The target is a lipid/polyisoprenoid-binding YceI-like domain-containing protein from Rugosibacter.

Target sequence: MGRFFIFILCMLLNTETWAAVYGPLVIERSSIRFVSKQMGVSVEGGFRRFTGQLNFDPVHPEAARARIDVELASVDAGSTEANDEVVGKDWFFVRQFPTARFDIRHVKALGNGQFEMQGALTIKNVTQDMVTKASFHQEAGLGIFAGGFTLKRLAFGIGEGAWGDPSTVADEVKVNFVLAAKPSIAKSNP

Starting minibinder: DDELEALLSALAELEAEAQEVEAAIRSGSGSSEETRKELQKLRRKLHVADHVIQNALRKRRRRRRR

Here is the predicted structure of the unmutated complex.
């Protein structure tokens, strides 16, 4: 039995934690939802299809990068009629602008698994700077990012013309996301 | 129920808009174009209200299936 077996076992059990860099999204465990007030009534919607390219290392969170692309034609705005309307020319105009994109440029750790993220949101031909807060935790081997922000739809030209009256459909839209990401196996640089 | 309160608020807004249209028609002081604009605004609010009602009915069907 010797001290060598105990030494070898301790060396094998003393595996360095994998430097988990979270990358590929697990769409089935992820959601992007929004709340729109329509004549004062909150109507919740969401997007069924989106992709993401994440690079998040919990050891170096300030170096995080992310790009989320949302397929706007995948919208569920609460009814078939609403879906047909919001993909149309006065709203998203998905025939010409099929994708919304959020690019994260800067991340600041706030402590306790909380982060402030600065990025750019592009919808149609308009790009706006956005600041959002998100939590991160590990769950069942996944990295879970949860947060939200508020946008003003008219600034992106969403619901133009006769829909520009914010008393009918509010200008502010609340967005909430949960993004589940798989770890990729990567060694930290020394 | 926050949902019921919100639906009552939407109903109140429709009533207010219909009253604006009625006043425009009864006064006869508005132009034909002003009356047309008020009718178009009411029509649009009715369209949104229909969507809100359909959404509420869809949510109630989901609750029954659970």
């Amino acid at each position: 039995m010797g001290r060598f077996f105990i030494f070898i076992l301790c060396m094998l059990l003393n595996t360095e934690t994998w430097a988990a860099v979270y990358g590929p999204l697990v769409i089935e465990r992820s959601s992007i939802r929004f709340v729109s007030k329509q004549m004062g009534v909150s109507v919740e919607g969401g997007f069924r299809r989106f992709t993401g390219q994440l690079n998040f290392d919990p050891v170096h969170p300030e170096a995080a990068r992310a790009r989320i692309d949302v397929e706007l034609a995948s919208v569920d705005a609460g009814s078939t009629e609403a879906n047909d309307e919001v993909v149309g020319k006065d709203w998203f105009f998905v025939r010409q602008f099929p994708t919304a994109r959020f690019d994260i440029r800067h991340v600041k750790a706030l402590g306790n698994g909380q982060f402030e993220m600065q990025g750019a949101l592009t919808i149609k031909n308009v790009t706006q700077d956005m600041v959002t807060k998100a939590s991160f935790h590990q769950e069942a081997g996944l990295g879970i990012f949860a947060g939200g922000f508020t946008l003003k739809r008219l600034a992106f030209g969403i619901g133009e013309g006769a829909w520009g009256d914010p008393s009918t459909v509010a200008d502010e839209v609340k967005v909430n996301f949960v993004l589940a990401a798989k770890p990729s196996i990567a060694k930290s640089n020394p | 129920d926050d949902e019921l309160e919100a639906l009552l608020s939407a109903l109140a807004e429709l009533e207010a808009e219909a009253q604006e249209v009625e006043a425009a028609i009864r006064s006869g002081s508005g132009s034909s174009e002003e009356t047309r604009k008020e009718l178009q605004k009411l029509r649009r609010k009715l369209h949104v209200a229909d969507h809100v009602i359909q959404n509420a009915l869809r949510k109630r069907r989901r609750r029954r299936r659970r």

None of these binders was made or tested, and all structures and binding effects are predictions.

The first round mutates the starting binder, our initial template, from E to S at position 13 and H to D at position 51. The pair ranks lower. E13 lay against target M39, while H51 hydrogen-bonded to target S79 and the A77 backbone and touched G78 and A82. The mutant cannot be placed reliably. Losing the well-connected histidine is a plausible cause, but the two mutations are not separated.

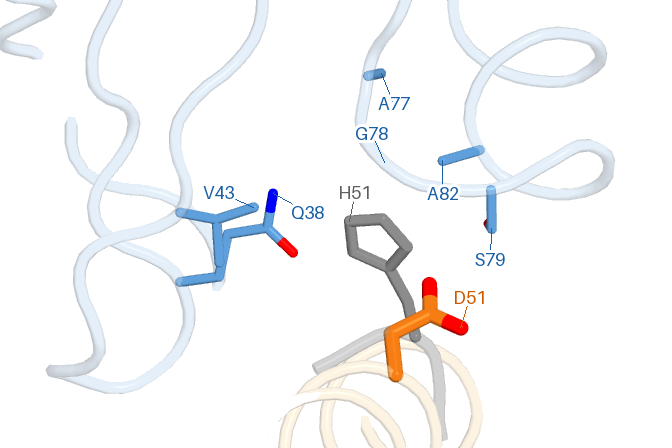
H to D at position 51 near target A77, G78, S79 and A82, with the old side chain gray, the new one orange and the target's residues blue. Throughout, dashed lines are the polar contacts of just the one model drawn; the text follows the consensus of the predictions, so the two can differ.

Next comes Q to N at position 54, which is predicted to bind more tightly and becomes the template. Q54 only grazed target S79 and E81, the shorter asparagine makes no lasting contact, and binder H51 loses its hydrogen bond to S79. These contacts do not explain the gain.

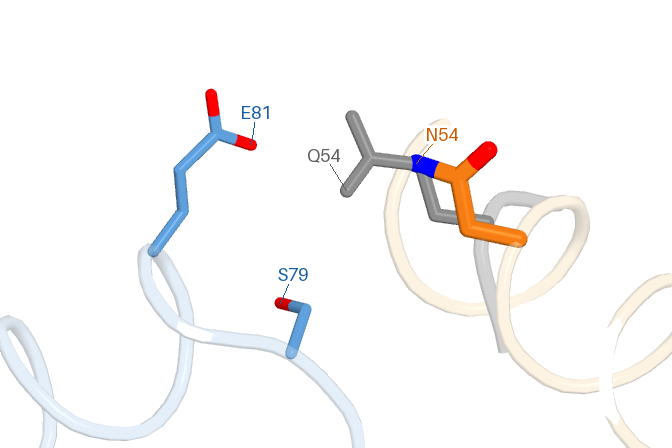
Q to N at position 54, beside target S79 and E81.

With E to V at position 13 and R to W at position 44, predicted affinity is much lower. E13 was just brushing target M39 and S167, whereas R44 rested against A162 and W163. No dependable binding mode emerges for the mutant. A rigid indole may fit poorly where a flexible chain lay, though the valine could also contribute.

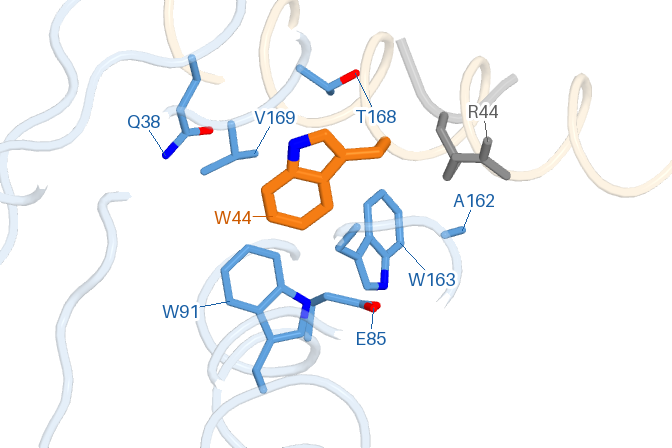
R to W at position 44, with target residues including A162 and W163.

Combining R to V at position 44 with V to T at position 52 is predicted to be strongly deleterious. Binder R44 had covered target A162 and W163, and V52 met Q38 and V41; now the binder's placement is uncertain. Valine may be too short to stand in for arginine, and threonine brings a hydroxyl to a partly hydrophobic contact. Either could be responsible.

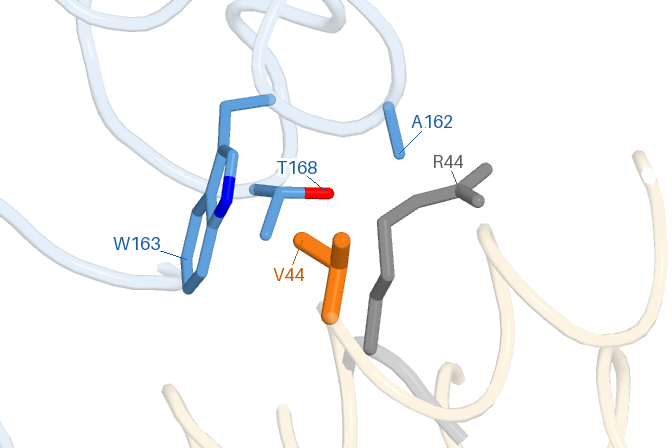
R to V at position 44, near target A162, W163 and T168.

K to F at position 45 underperforms in silico. The lysine ran along target M39 and T168, and with phenylalanine the complex cannot be modelled with confidence. This site, bordered by polar loop residues, probably suits a slender chain with a polar tip better than a ring.

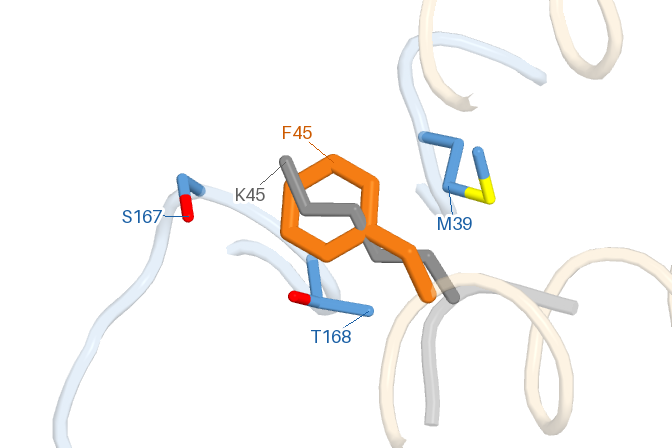
K to F at position 45, beside target M39, S167 and T168.

E to A at position 13 is predicted to be neutral, so the template stays. The glutamate's marginal contacts with target M39 and S167 disappear at no evident cost. That hints that the earlier losses involving position 13 owed more to the accompanying mutations, although serine and valine were never tried alone.

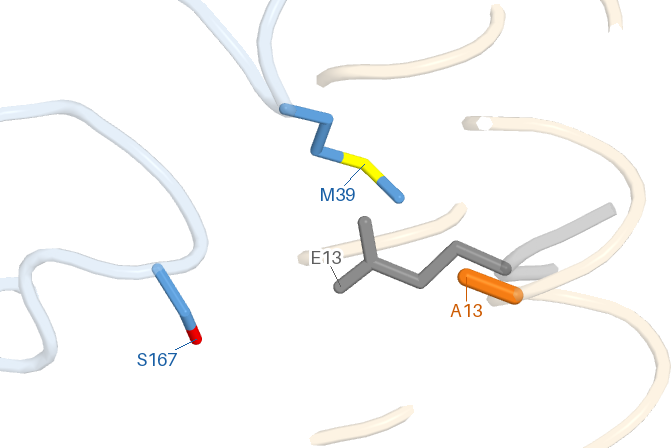
E to A at position 13, near target M39 and S167.

The next round pairs G to L at position 30 with V to T at position 48. It ranks higher, and both are carried forward. Position 30, in the binder's loop, has no persistent target contact either way. T48, about the size of valine, keeps target Q38, M39 and T168 but gives up W163. Binder H47 gains contact with target E85, A49 with M39 and H51 with E81, while H51 loses A77 and G78, and A6 loses V41. The binder seems to settle differently, but neither mutation can be credited alone.

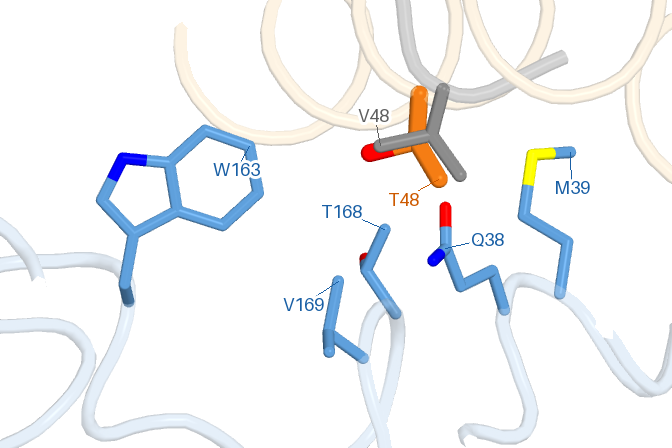
V to T at position 48, among target Q38, M39, W163 and T168.

E to L at position 3 together with R to K at position 44 is predicted to bind more weakly. L3 just reaches target V41, which the glutamate did not, and K44 retains arginine's contacts with A162 and W163. Binder K45 gains hydrogen bonds to target S167 and T168, but H47 loses its hydrogen bond to E85, A49 leaves M39, and E17 approaches the like-charged target D165. Those last three changes may outweigh the gains.

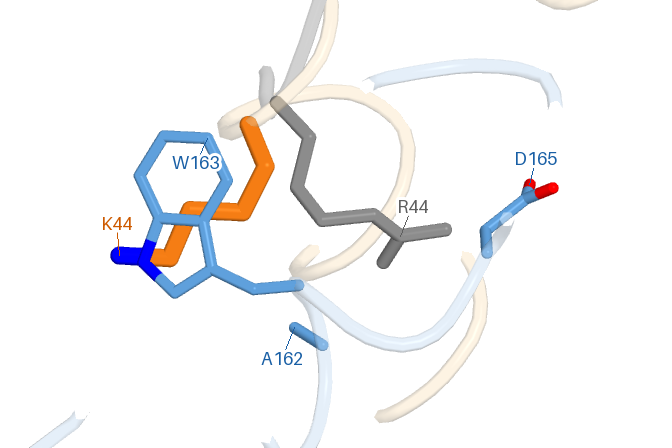
R to K at position 44, near target A162, W163 and D165.

D to G at position 50 outperforms the template in silico and replaces it. Neither residue holds a contact with the target, and glycine usually destabilizes a helix, so the reason is unclear. Removing a negative charge near an acidic target surface is one possibility.

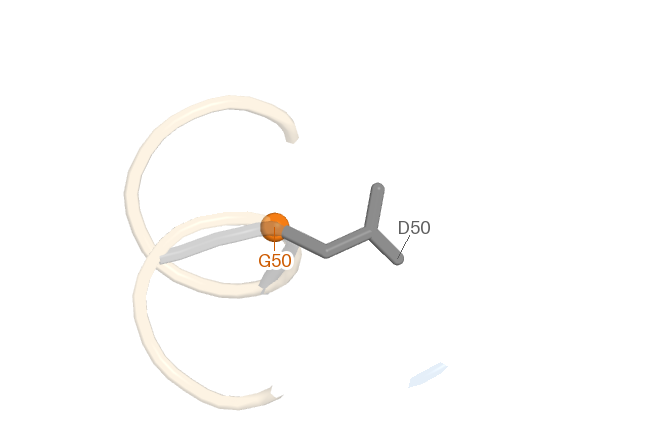
D to G at position 50, with no target residue close enough to draw.

On its own, E to L at position 3 ranks far lower. The leucine again adds only a glancing contact with target V41. Binder H47 again loses E85, and H51 trades target E81 for hydrogen bonds to Q38 and the A77 backbone, while K45 bonds to S167. The recurring loss of E85 suggests that L3 shifts the binder unfavorably, and that it may account for the earlier drop with K44.

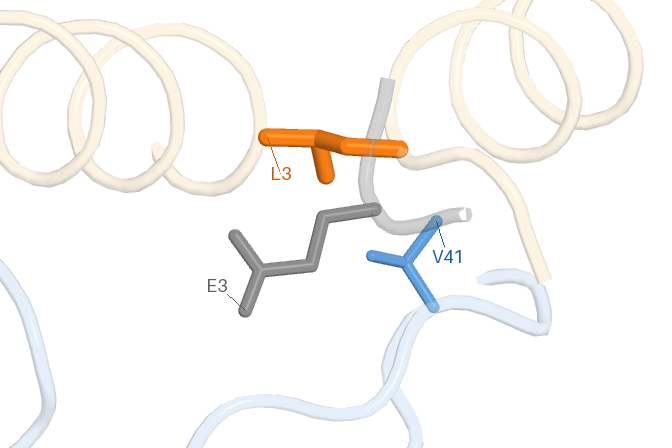
E to L at position 3, beside target V41.

Predicted affinity is essentially unchanged by S to D at position 9, which is not kept. Neither side chain engages the target consistently, which probably explains why the added charge is tolerated.

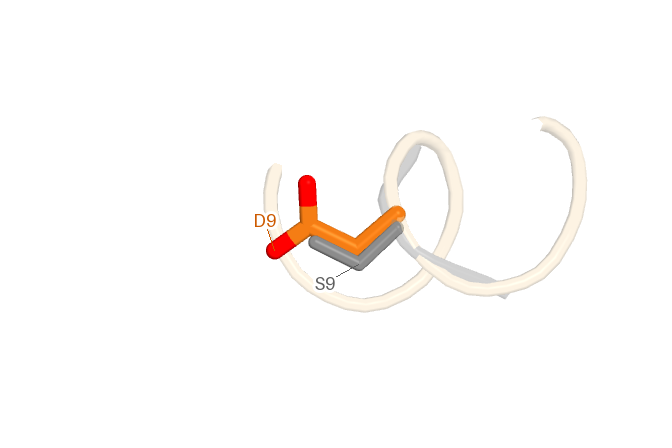
S to D at position 9, with no target residue near enough to show.

Three mutations then come together: A to I at position 10, R to E at position 44 and R to K at position 58. Predicted affinity is much lower. I10 makes fuller contact with target M39 and V41 than alanine did, and E44 still lies against A162 and W163. K58 keeps the salt bridge to target D76 and avoids the like-charged target R48, but loses G78. Binder N55 also loses target V43 and its hydrogen bond to the G78 backbone. The weaker hold on that loop, or a negative charge near target D165, could explain the drop.

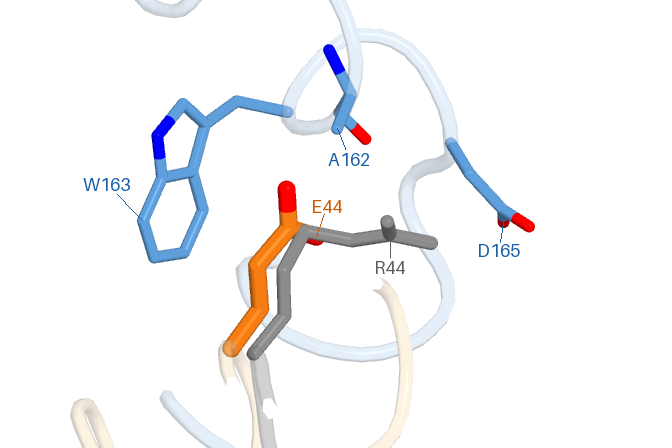
R to E at position 44, near target A162, W163 and D165.

Another round combines R to K at position 44, H to F at position 47 and V to L at position 52. The design is predicted to bind more tightly and becomes the template. K44 preserves the contacts with target A162 and W163, and L52 those with Q38 and V41. F47 gives up histidine's hydrogen bond to target E85 but still touches E85 and W163 and adds E81, plausibly covering their nonpolar parts better. Binder A10 gains target M39 and K45 bonds to S167, while T48 loses T168, H51 a hydrogen bond to E85, and N55 its contact with V43. The credit belongs to the three jointly.

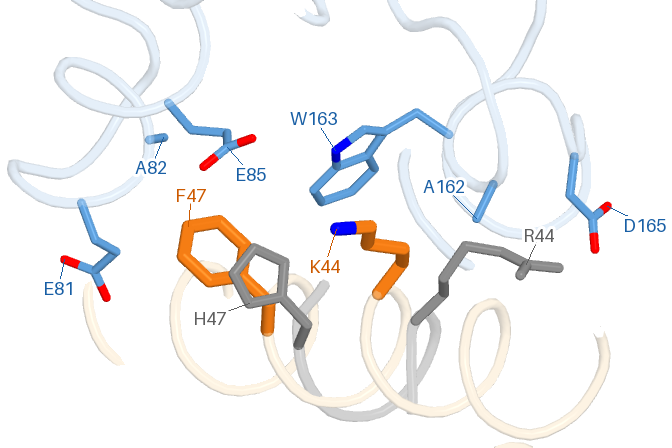
H to F at position 47 and R to K at position 44, with target E81, E85, A162 and W163.

N to T at position 54 ranks about level and is not adopted. In this template N54 hydrogen-bonds to target E81. Threonine does the same and adds contact with S79, while binder H51 loses E81. Either small polar side chain appears to serve.

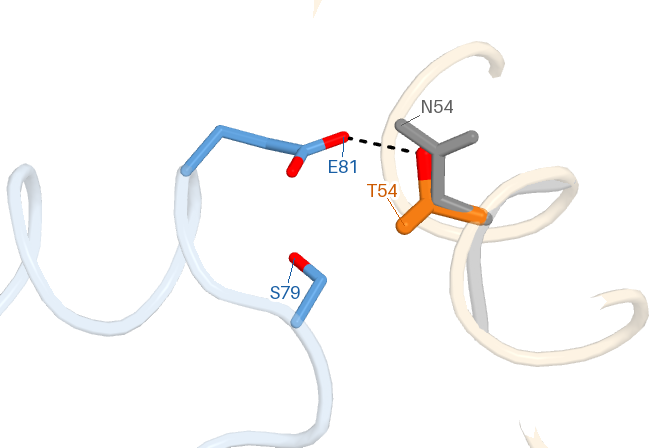
N to T at position 54, beside target S79 and E81.

A to D at position 6 with K to I at position 41 is predicted to be neutral, leaving the template in place. Binder residue 6 skims target G40 and V41 either way. Binder K41 lay against target D165, whereas isoleucine only brushes A162, D165 and T168. Both positions look peripheral, unless their effects cancel.

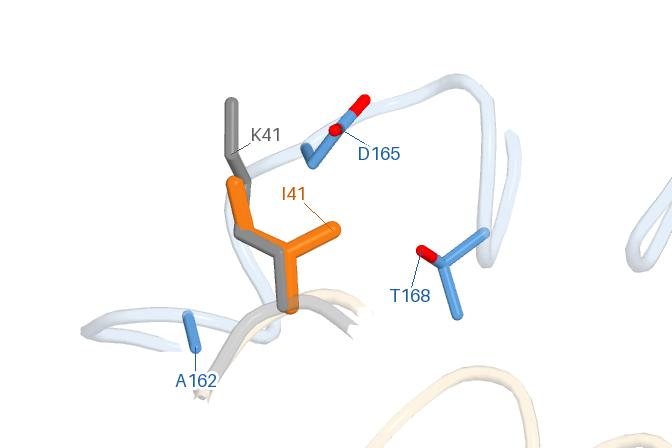
K to I at position 41, near target A162, D165 and T168.

The best design carries L30, K44, F47, T48, G50, L52 and N54. It ranks far higher than the start, and its interface is modelled with confidence.

Its sequence: DDELEALLSALAELEAEAQEVEAAIRSGSLSSEETRKELQKLRKKLFTAGHLINNALRKRRRRRRR

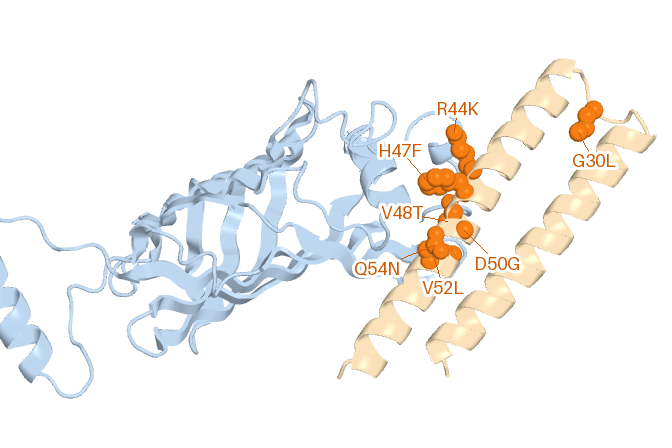
The final complex, with the target pale blue, the binder pale orange and side chains that differ from the start as orange spheres.

The predictions favor a binder whose second helix carries the interface, with A10 and L14 of the first helping to cover target M39. At binder position 44 they favor a long, positive side chain over target A162 and W163, and at 45 a lysine reaching M39, S167 and T168. The best design places an aromatic ring at 47 against target E81, E85 and W163, threonine at 48 against M39, and an aliphatic residue at 52 against Q38 and V41, though none was tested in isolation. Polar binder residues hold the rest: H51 bonds to target Q38 and S79, asparagine or threonine at 54 to E81, N55 to the G78 backbone, and R58 pairs with D76.

The clearest mutations to avoid are leucine at 3 and phenylalanine at 45. Tryptophan, valine or glutamate at 44, aspartate at 51, threonine at 52, isoleucine at 10 and lysine at 58 are suspect, but appeared only in combinations. Binder positions 6, 9, 13 and 41 seem more forgiving.